Researcher: The target is a DUF1667 domain-containing protein from Mycoplasmatota, possibly just one domain of it. Its sequence is MRYKQQMICINCPMGCQMEVVVEDGEIKSIENYSCQRGVEYAKKEITNPKRTITSILPVVGGDLSMVSVKTNADIPKDKISACMRVMKDLSVNAPIMIGDVIVKNICDTGIDIIATKKVEKKE

The binder is a nanobody, numbered sequentially along its chain rather than by an antibody scheme. It starts as DVQLQASGGGSVQAGGSLRLSCVASQNINRFYLMGWYRQVPGSQRERVALIINENIQYAGSVEGRFTISRDNAKNSIYLQMNNLKPEDSAVYYCRAIGDEAYWGQGTQVTVSS

Predicted starting complex, target first:
Amino acid sequence: MRYKQQMICINCPMGCQMEVVVEDGEIKSIENYSCQRGVEYAKKEITNPKRTITSILPVVGGDLSMVSVKTNADIPKDKISACMRVMKDLSVNAPIMIGDVIVKNICDTGIDIIATKKVEKKE
Amino acid sequence: DVQLQASGGGSVQAGGSLRLSCVASQNINRFYLMGWYRQVPGSQRERVALIINENIQYAGSVEGRFTISRDNAKNSIYLQMNNLKPEDSAVYYCRAIGDEAYWGQGTQVTVSS
């Protein structure tokens, strides 16, 4: 599959708007770059994408039945499916505070899953 | 593929102990999650104890009484169940999640009053 992607280099104040042609997961061309740092940025972004994951998890004993969670940093795109699979099996015991670490080092990424919502214990 | 063999179930009196074992057919270092679920007929399987990388989670009903552990050299996880109660009676299943998700065969635990 071949496509064109517009990218803005963030490595300098110039903010060069580049055009990247990708075919079958490989960079075929990069245009409108001003320096080698722009080329290297495009290569990293295309070949090693990273994303923040957000989700909701069931809560046991809480005033809410679900709690929102996220990764505390971007994780590699190729780990997303495994992370979602693990999270599908999880639940969280109330009480929950914002920023509580639900899972440390999810899927060997070095990245934690943290709560983004307070859930109080049900009385 | 991956096979999980659970064992160690049986019948005990209330207050007794049992130790369940689950042996994987492959190296368990490849799994991001391993643990134990249980099921009473007519109900959904419920989480009992999970190891998620370095994290351990227990169901509230078993916390303080059950201990999950793993032995990488034996490709095994264990569930030490102490102070057993009649409501702990169920079929216990081993679970593993890595690139794919797997269930083991169940082992019956029966606790008499």
């Amino acid at each position: 599959m071949r496509y064109k992607q517009q990218m803005i280099c963030i490595n300098c104040p110039m903010g060069c708007q580049m055009e990247v042609v990708v075919e079958d997961g490989e960079i075929k061309s990069i245009e409108n770059y001003s320096c080698q740092r722009g080329v290297e940025y495009a290569k990293k972004e295309i070949t090693n994408p990273k994303r923040t994951i957000t989700s909701i998890l069931p809560v046991v004993g809480g005033d809410l039945s679900m709690v929102s969670v996220k990764t505390n940093a971007d994780i590699p795109k190729d780990k997303i499916s495994a992370c979602m699979r693990v999270m599908k099996d999880l639940s969280v015991n109330a009480p929950i505070m914002i920023g509580d670490v639900i899972v440390k080092n999810i899927c060997d990424t070095g990245i934690d899953i943290i709560a983004t919502k307070k859930v109080e214990k049900k009385e | 593929d991956v096979q999980l063999q659970a064992s160690g179930g049986g019948s005990v009196q209330a207050g007794g102990s049992l130790r369940l074992s689950c042996v994987a057919s492959q190296n368990i270092n490849r799994f991001y999650l391993m643990g134990w679920y249980r099921q009473v007929p007519g109900s959904q399987r419920e989480r009992v104890a999970l190891i998620i990388n370095e994290n351990i989670q227990y169901a509230g009903s078993v916390e303080g009484r059950f201990t999950i552990s793993r032995d990488n050299a034996k490709n095994s996880i264990y569930l030490q169940m102490n102070n057993l109660k009649p409501e702990d009676s169920a079929v216990y299943y081993c679970r593993a999640i890595g690139d794919e998700a797997y269930w083991g065969q169940g082992t019956q635990v029966t606790v008499s009053s």

What is the site like?

Modeller: It spans a target helix bearing K79, A82, R85, V86 and D89, the following loop with L90, S91 and N93, a strand from I102 to K104, and a loop with N105, C107 and D108. All structures and binding changes here are computed predictions, not measurements. Each variant is compared with the template, the best design so far.

Researcher: Is Y to M at binder position 32 likely to strengthen binding?

Modeller: No, it probably weakens it greatly. Y32, in CDR1, hydrogen-bonds to the target's K79 and rests against A82, C107 and D108. With methionine, the model cannot place the binder reliably. The ring and its hydroxyl seem to anchor this end of the site.

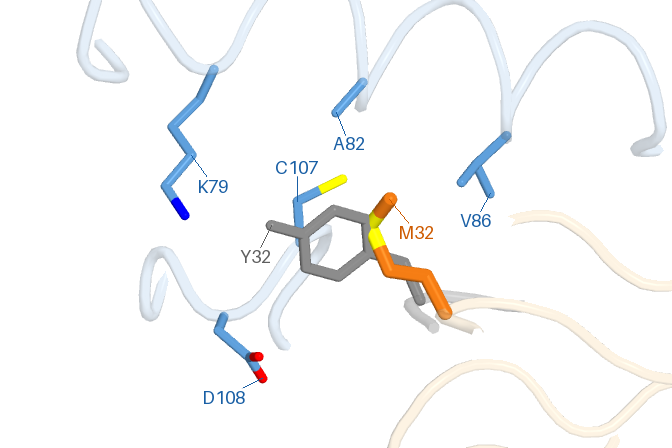
Y to M at position 32 near target K79, A82, C107 and D108, with the old side chain gray, the new one orange and target residues blue. Each close-up shows one of several predicted models, with close polar atoms joined by dashes; the discussion ignores those that don't recur across predictions.

Researcher: Would N to I at position 55, with R to H at position 95, bind better or worse?

Modeller: Worse, by prediction. In CDR2, isoleucine keeps N55's contact with target V103 but loses its hydrogen bond to the K104 backbone. In CDR3, histidine hardly reaches target D89, with which R95 forms a salt bridge. Either loss could be responsible, despite small gains nearby.

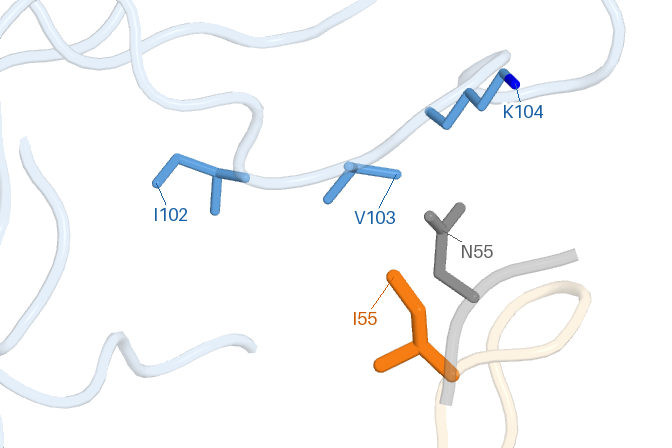
N to I at position 55, beside target I102, V103 and K104.

Researcher: Up, down or flat: how does N to S at position 53 affect binding?

Modeller: Up, in the model. Serine keeps this CDR2 position's hydrogen bond to the backbone of target N105, and the binder's framework residue Y37 gains packing against D89. A shorter side chain may let the binder settle more comfortably. S53 joins the template.

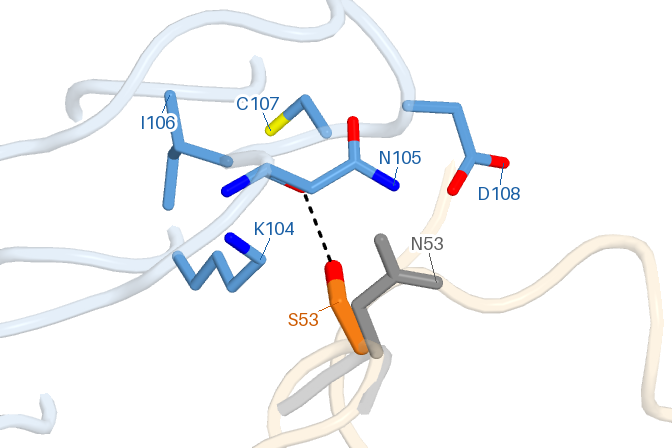
N to S at position 53, beside the target stretch from K104 to D108.

Researcher: Does N to Y at position 55 improve recognition of the target?

Modeller: No, predicted recognition worsens. N55 lies against target V103 and K104 and bonds to the K104 backbone, whereas tyrosine only grazes I102. The binder's S53 also loses its bond to N105, though Q57 gains one to the S91 backbone. The ring appears too bulky to sit along this strand.

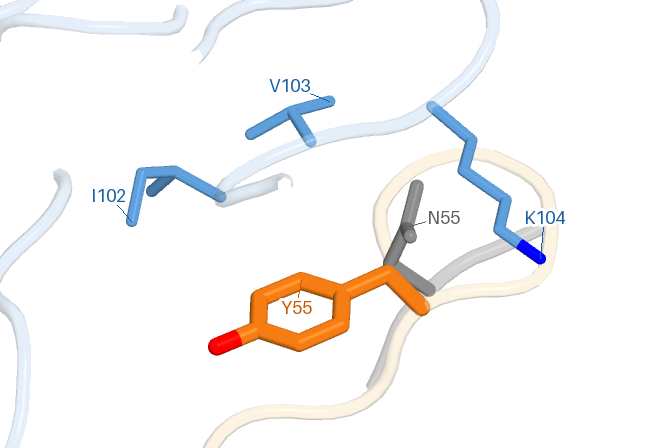
N to Y at position 55, near target I102, V103 and K104.

Researcher: Would S to L at position 53, with E to W at position 54, disrupt binding?

Modeller: Yes, predicted binding is badly disrupted. In the template, S53 bonds to the target's N105 backbone and E54 brushes K104 and N105. The variant has no dependable docked arrangement. Crowding is plausible with two larger side chains, but this pair cannot separate their effects.

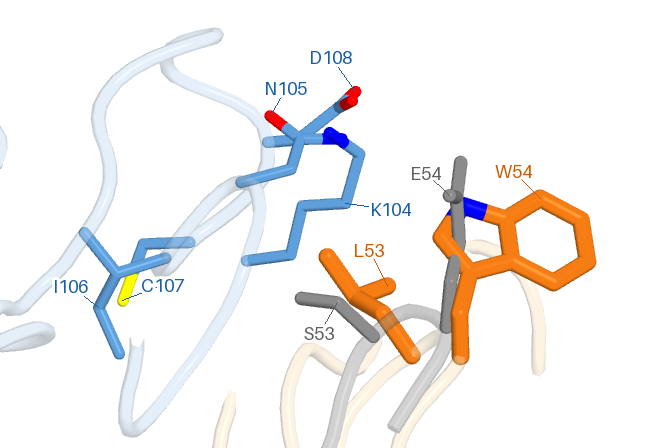
S to L at position 53 and E to W at position 54, near target K104 to D108.

Researcher: Is I to V at position 52 likely to strengthen binding?

Modeller: Yes, likely. I52, in CDR2, contacts target L90, while valine contacts both L90 and V103. Dropping one carbon keeps the side chain branched and nonpolar, and apparently fits this hydrophobic patch better. V52 is carried forward.

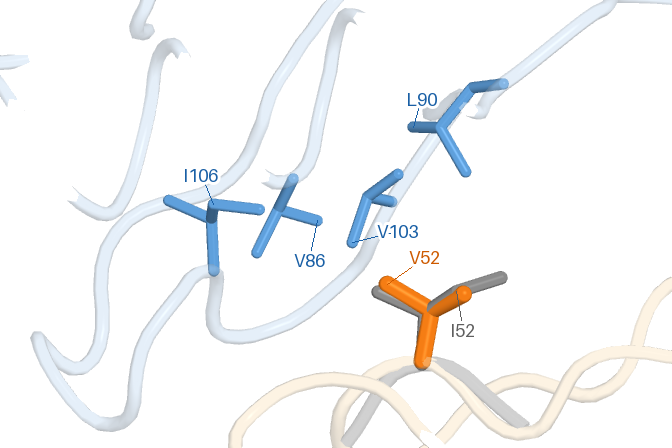
I to V at position 52, among target V86, L90, V103 and I106.

Researcher: Would I to R at position 97 bind better or worse than the template?

Modeller: The prediction is worse. I97, in CDR3, lies across R85, V86 and D89 on the target helix. Arginine gains a salt bridge to D89 and a hydrogen bond to the R85 backbone, but brings positive charge close to R85. Elsewhere, the binder's L33 loses contact with V86, Y32 with D108, and Y37 loses a hydrogen bond to D89. Repulsion and displaced neighbours probably outweigh the gains.

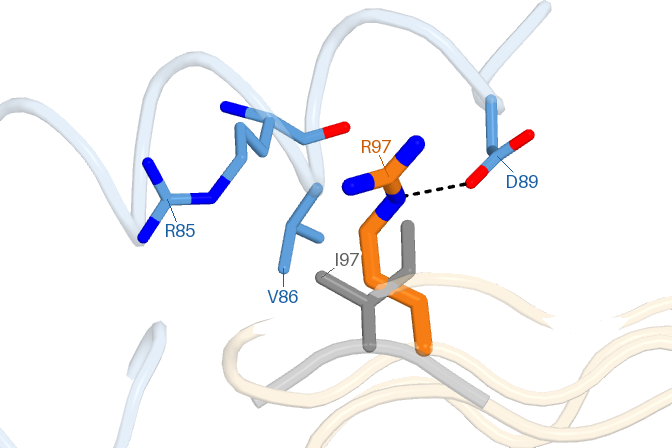
I to R at position 97, facing target R85, V86 and D89.

Researcher: Up, down or flat for Y to D at position 32?

Modeller: Down, as computed. Of tyrosine's partners on the target, K79, A82, C107 and D108, aspartate retains only C107. It seems too short to span them, and its negative charge may sit poorly near D108.

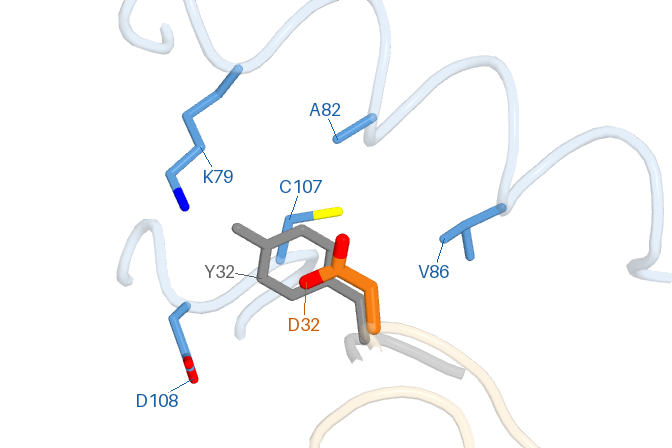
Y to D at position 32, near target K79, A82, C107 and D108.

Researcher: Does N to S at position 55, with Q to L at position 57, improve recognition?

Modeller: Yes, modelled recognition improves. Serine gives up N55's packing but keeps the bond to the target's K104 backbone. Leucine, also in CDR2, trades Q57's bond to the S91 backbone for light contact with L90, S91 and I102. The binder's R47 now rests against L90 and S91, and E54 makes a backbone-to-backbone hydrogen bond with K104. CDR2 may sit better along the strand, though neither edit can be credited alone. Both enter the template.

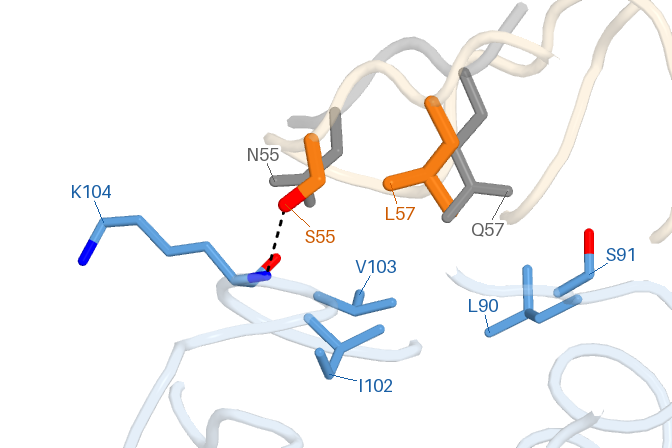
N to S at position 55 and Q to L at position 57, near target L90, S91 and I102 to K104.

Researcher: Would G to N at position 98 disrupt binding?

Modeller: No, predicted binding looks undisturbed. The backbone of G98, in CDR3, hydrogen-bonds to target R85, while asparagine only skims A82 and R85. The contacts don't explain why losing that bond costs so little. The template keeps glycine.

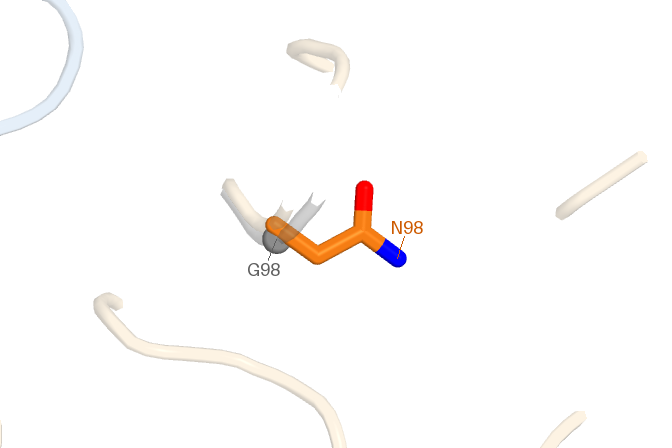
G to N at position 98, with no target residue close enough to be drawn.

Researcher: Is E to G at position 54 likely to strengthen binding?

Modeller: No, it probably weakens it. E54 now lies against target K104 and N105 and hydrogen-bonds to N105. Glycine preserves only the backbone pairing with K104, and the binder's V52 loses touch with L90. The side chain appears to contribute directly, and glycine may also loosen the loop.

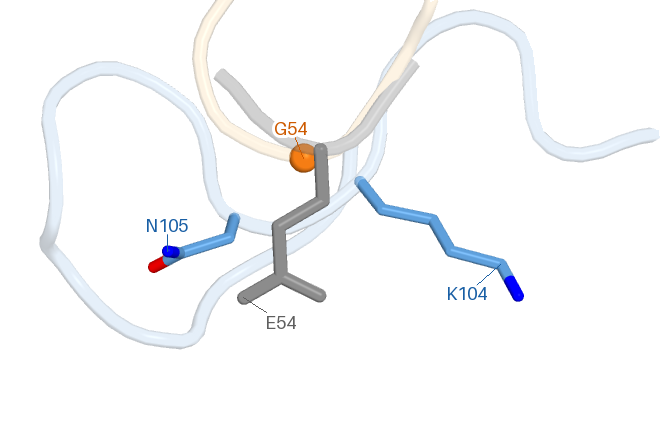
E to G at position 54, beside target K104 and N105.

Researcher: Would Y to L at position 32, with L to Y at position 57, bind better or worse?

Modeller: Far worse, the model predicts, and it finds no convincing way to dock the variant. The edits remove Y32's ring and its bond to target K79, and add bulk where L57 lightly meets L90, S91 and I102. Earlier results make position 32 the suspect, but position 57 could contribute.

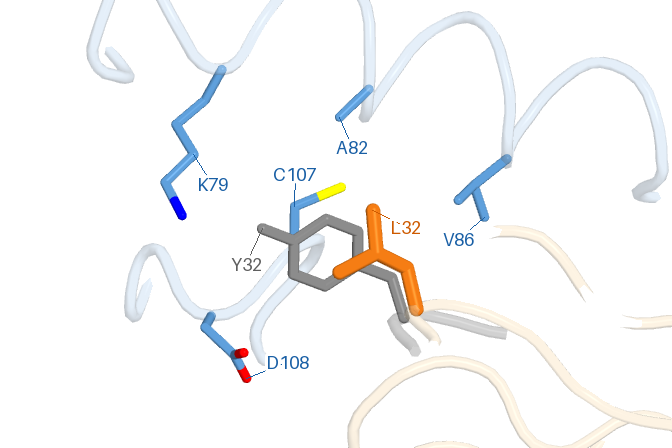
Y to L at position 32, near target K79, A82, C107 and D108.

Researcher: Up, down or flat for Y to E at position 32 with S to A at position 55?

Modeller: Sharply down in the prediction, with the binder's placement left uncertain. Glutamate lacks the ring that Y32 lays against target A82, C107 and D108, and alanine lacks the hydroxyl that serine can offer the K104 backbone. The blame cannot be divided between them.

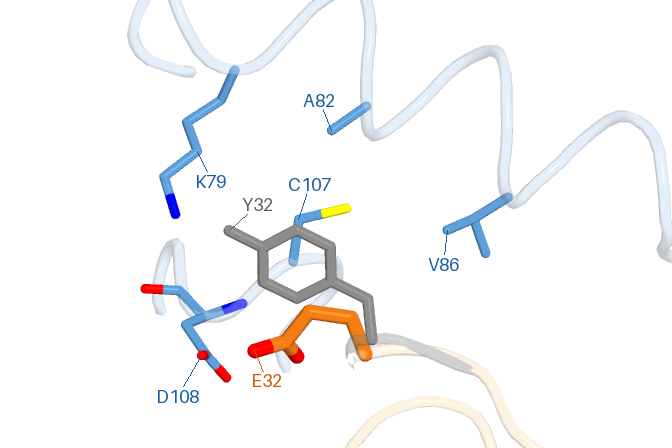
Y to E at position 32, laid onto the template's pose near target K79, A82, C107 and D108.

Researcher: Does S to G at position 53 improve recognition?

Modeller: Yes, recognition is expected to improve. S53 hydrogen-bonds to the backbone at target N105 and C107, whereas glycine makes only faint contact with K104 and N105. However, the neighbouring E54 gains a salt bridge to K104. Room or backbone freedom here may be worth more than serine's bonds. G53 goes into the template.

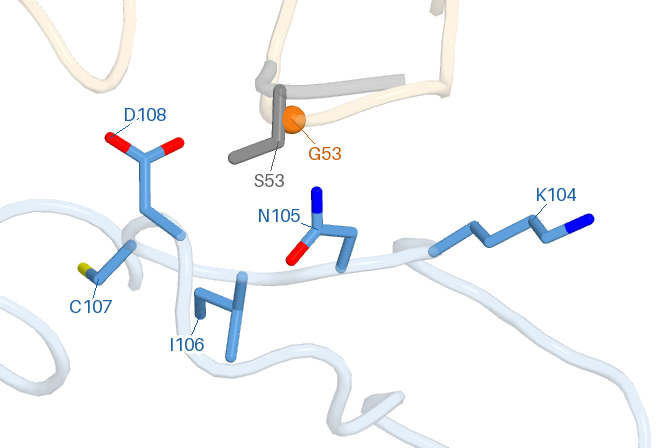
S to G at position 53, beside target K104 to D108.

Researcher: Would L to V at position 57 disrupt binding?

Modeller: Yes, predicted binding weakens. Leucine brushes target L90, S91 and I102, and the shorter valine no longer reaches L90. Leucine's reach may help cover this nonpolar edge, though such light contacts are a thin explanation.

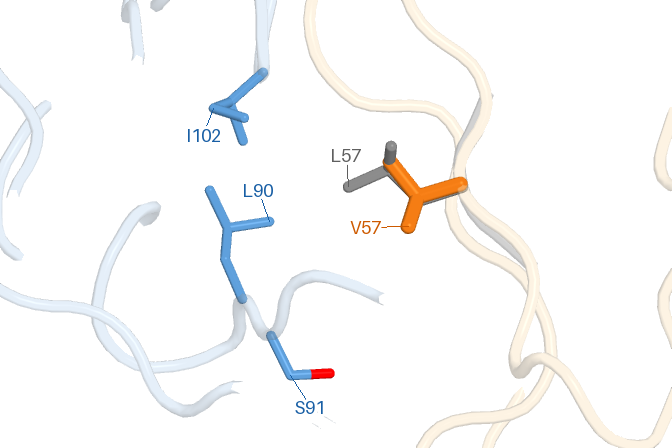
L to V at position 57, near target L90, S91 and I102.

Researcher: Is Y to R at position 58 likely to strengthen binding?

Modeller: No, it is probably neutral. This CDR2 residue hydrogen-bonds to target N93 through its own backbone, which arginine does equally well. The side chain seems to matter little, and Y58 stays.

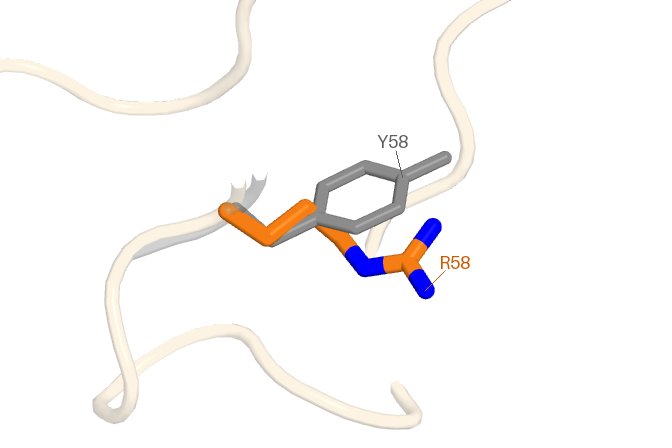
Y to R at position 58, with no target residue close enough to be drawn.

Researcher: Would G to L at position 53 bind better or worse than the template?

Modeller: Far worse, by prediction. Glycine sits lightly against target K104 and N105, and with leucine no trustworthy complex emerges. Since the steps from asparagine to serine to glycine each help, there is probably too little room here. Leucine could also account for the result of its earlier pairing with W54.

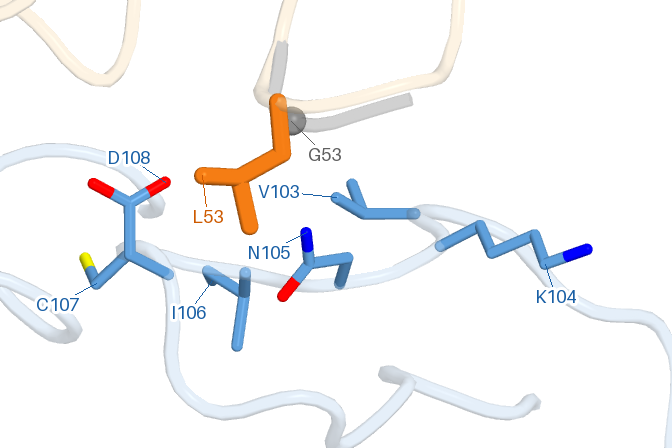
G to L at position 53, laid onto the template's pose near target V103 to D108.

Researcher: Up, down or flat for I to E at position 97?

Modeller: Far down, as modelled. Glutamate forms a salt bridge with target R85 but gives up isoleucine's packing across R85, V86 and D89. Despite some new contacts elsewhere, the binder loses E54's salt bridge and the hydrogen bonds from Y37 to the D89 backbone and from D99 to R85. With opposite charges flanking V86, this spot seems to suit a nonpolar side chain better than either charge.

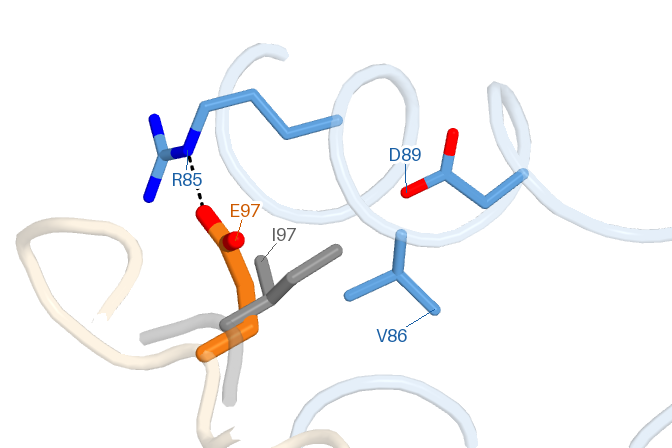
I to E at position 97, facing target R85, V86 and D89.

Researcher: Does E to Q at position 100 improve recognition?

Modeller: No, predicted recognition is essentially unaffected. Both side chains only graze target R85 from CDR3, so the charge probably adds little. E100 stays.

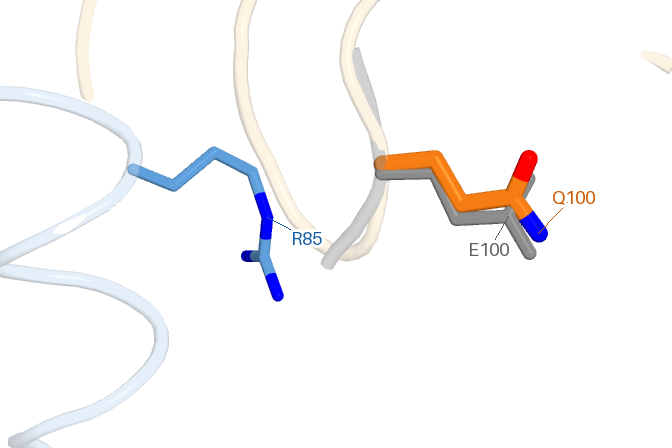
E to Q at position 100, near target R85.

Researcher: Which design comes out best overall?

Modeller: The one carrying V52, G53, S55 and L57, all in CDR2. It is predicted to bind far better than the start, with a confidently modelled interface. Its sequence is DVQLQASGGGSVQAGGSLRLSCVASQNINRFYLMGWYRQVPGSQRERVALIVGESILYAGSVEGRFTISRDNAKNSIYLQMNNLKPEDSAVYYCRAIGDEAYWGQGTQVTVSS

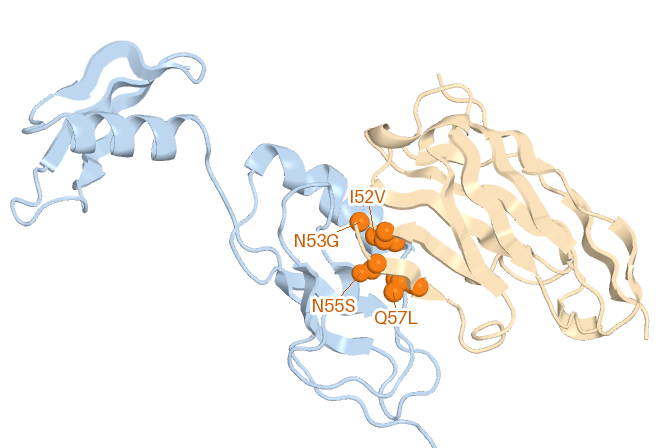
The whole final complex, with the target pale blue, the binder pale orange and side chains that differ from the start as orange spheres.

Researcher: What does this target want from a binder?

Modeller: Along the target helix, the predictions favor tyrosine at binder position 32, reaching from K79 to C107 and D108, and nonpolar isoleucine at 97 over V86. The binder's L33 also meets V86, while Y37 and R95 hold D89, though these are not tested individually.

Along the target strand, they favor a compact CDR2: valine at 52 against L90 and V103, glycine at 53, and glutamate at 54 pairing with K104 and N105. A small polar residue at 55, bonded to the K104 backbone, works alongside leucine at 57. Positions 58, 98 and 100 tolerate the edits tried.

They argue against replacing Y32, adding bulk at 53 or 55, trimming the side chains at 54 or 57, and putting either charge at 97, even when it makes a new salt bridge.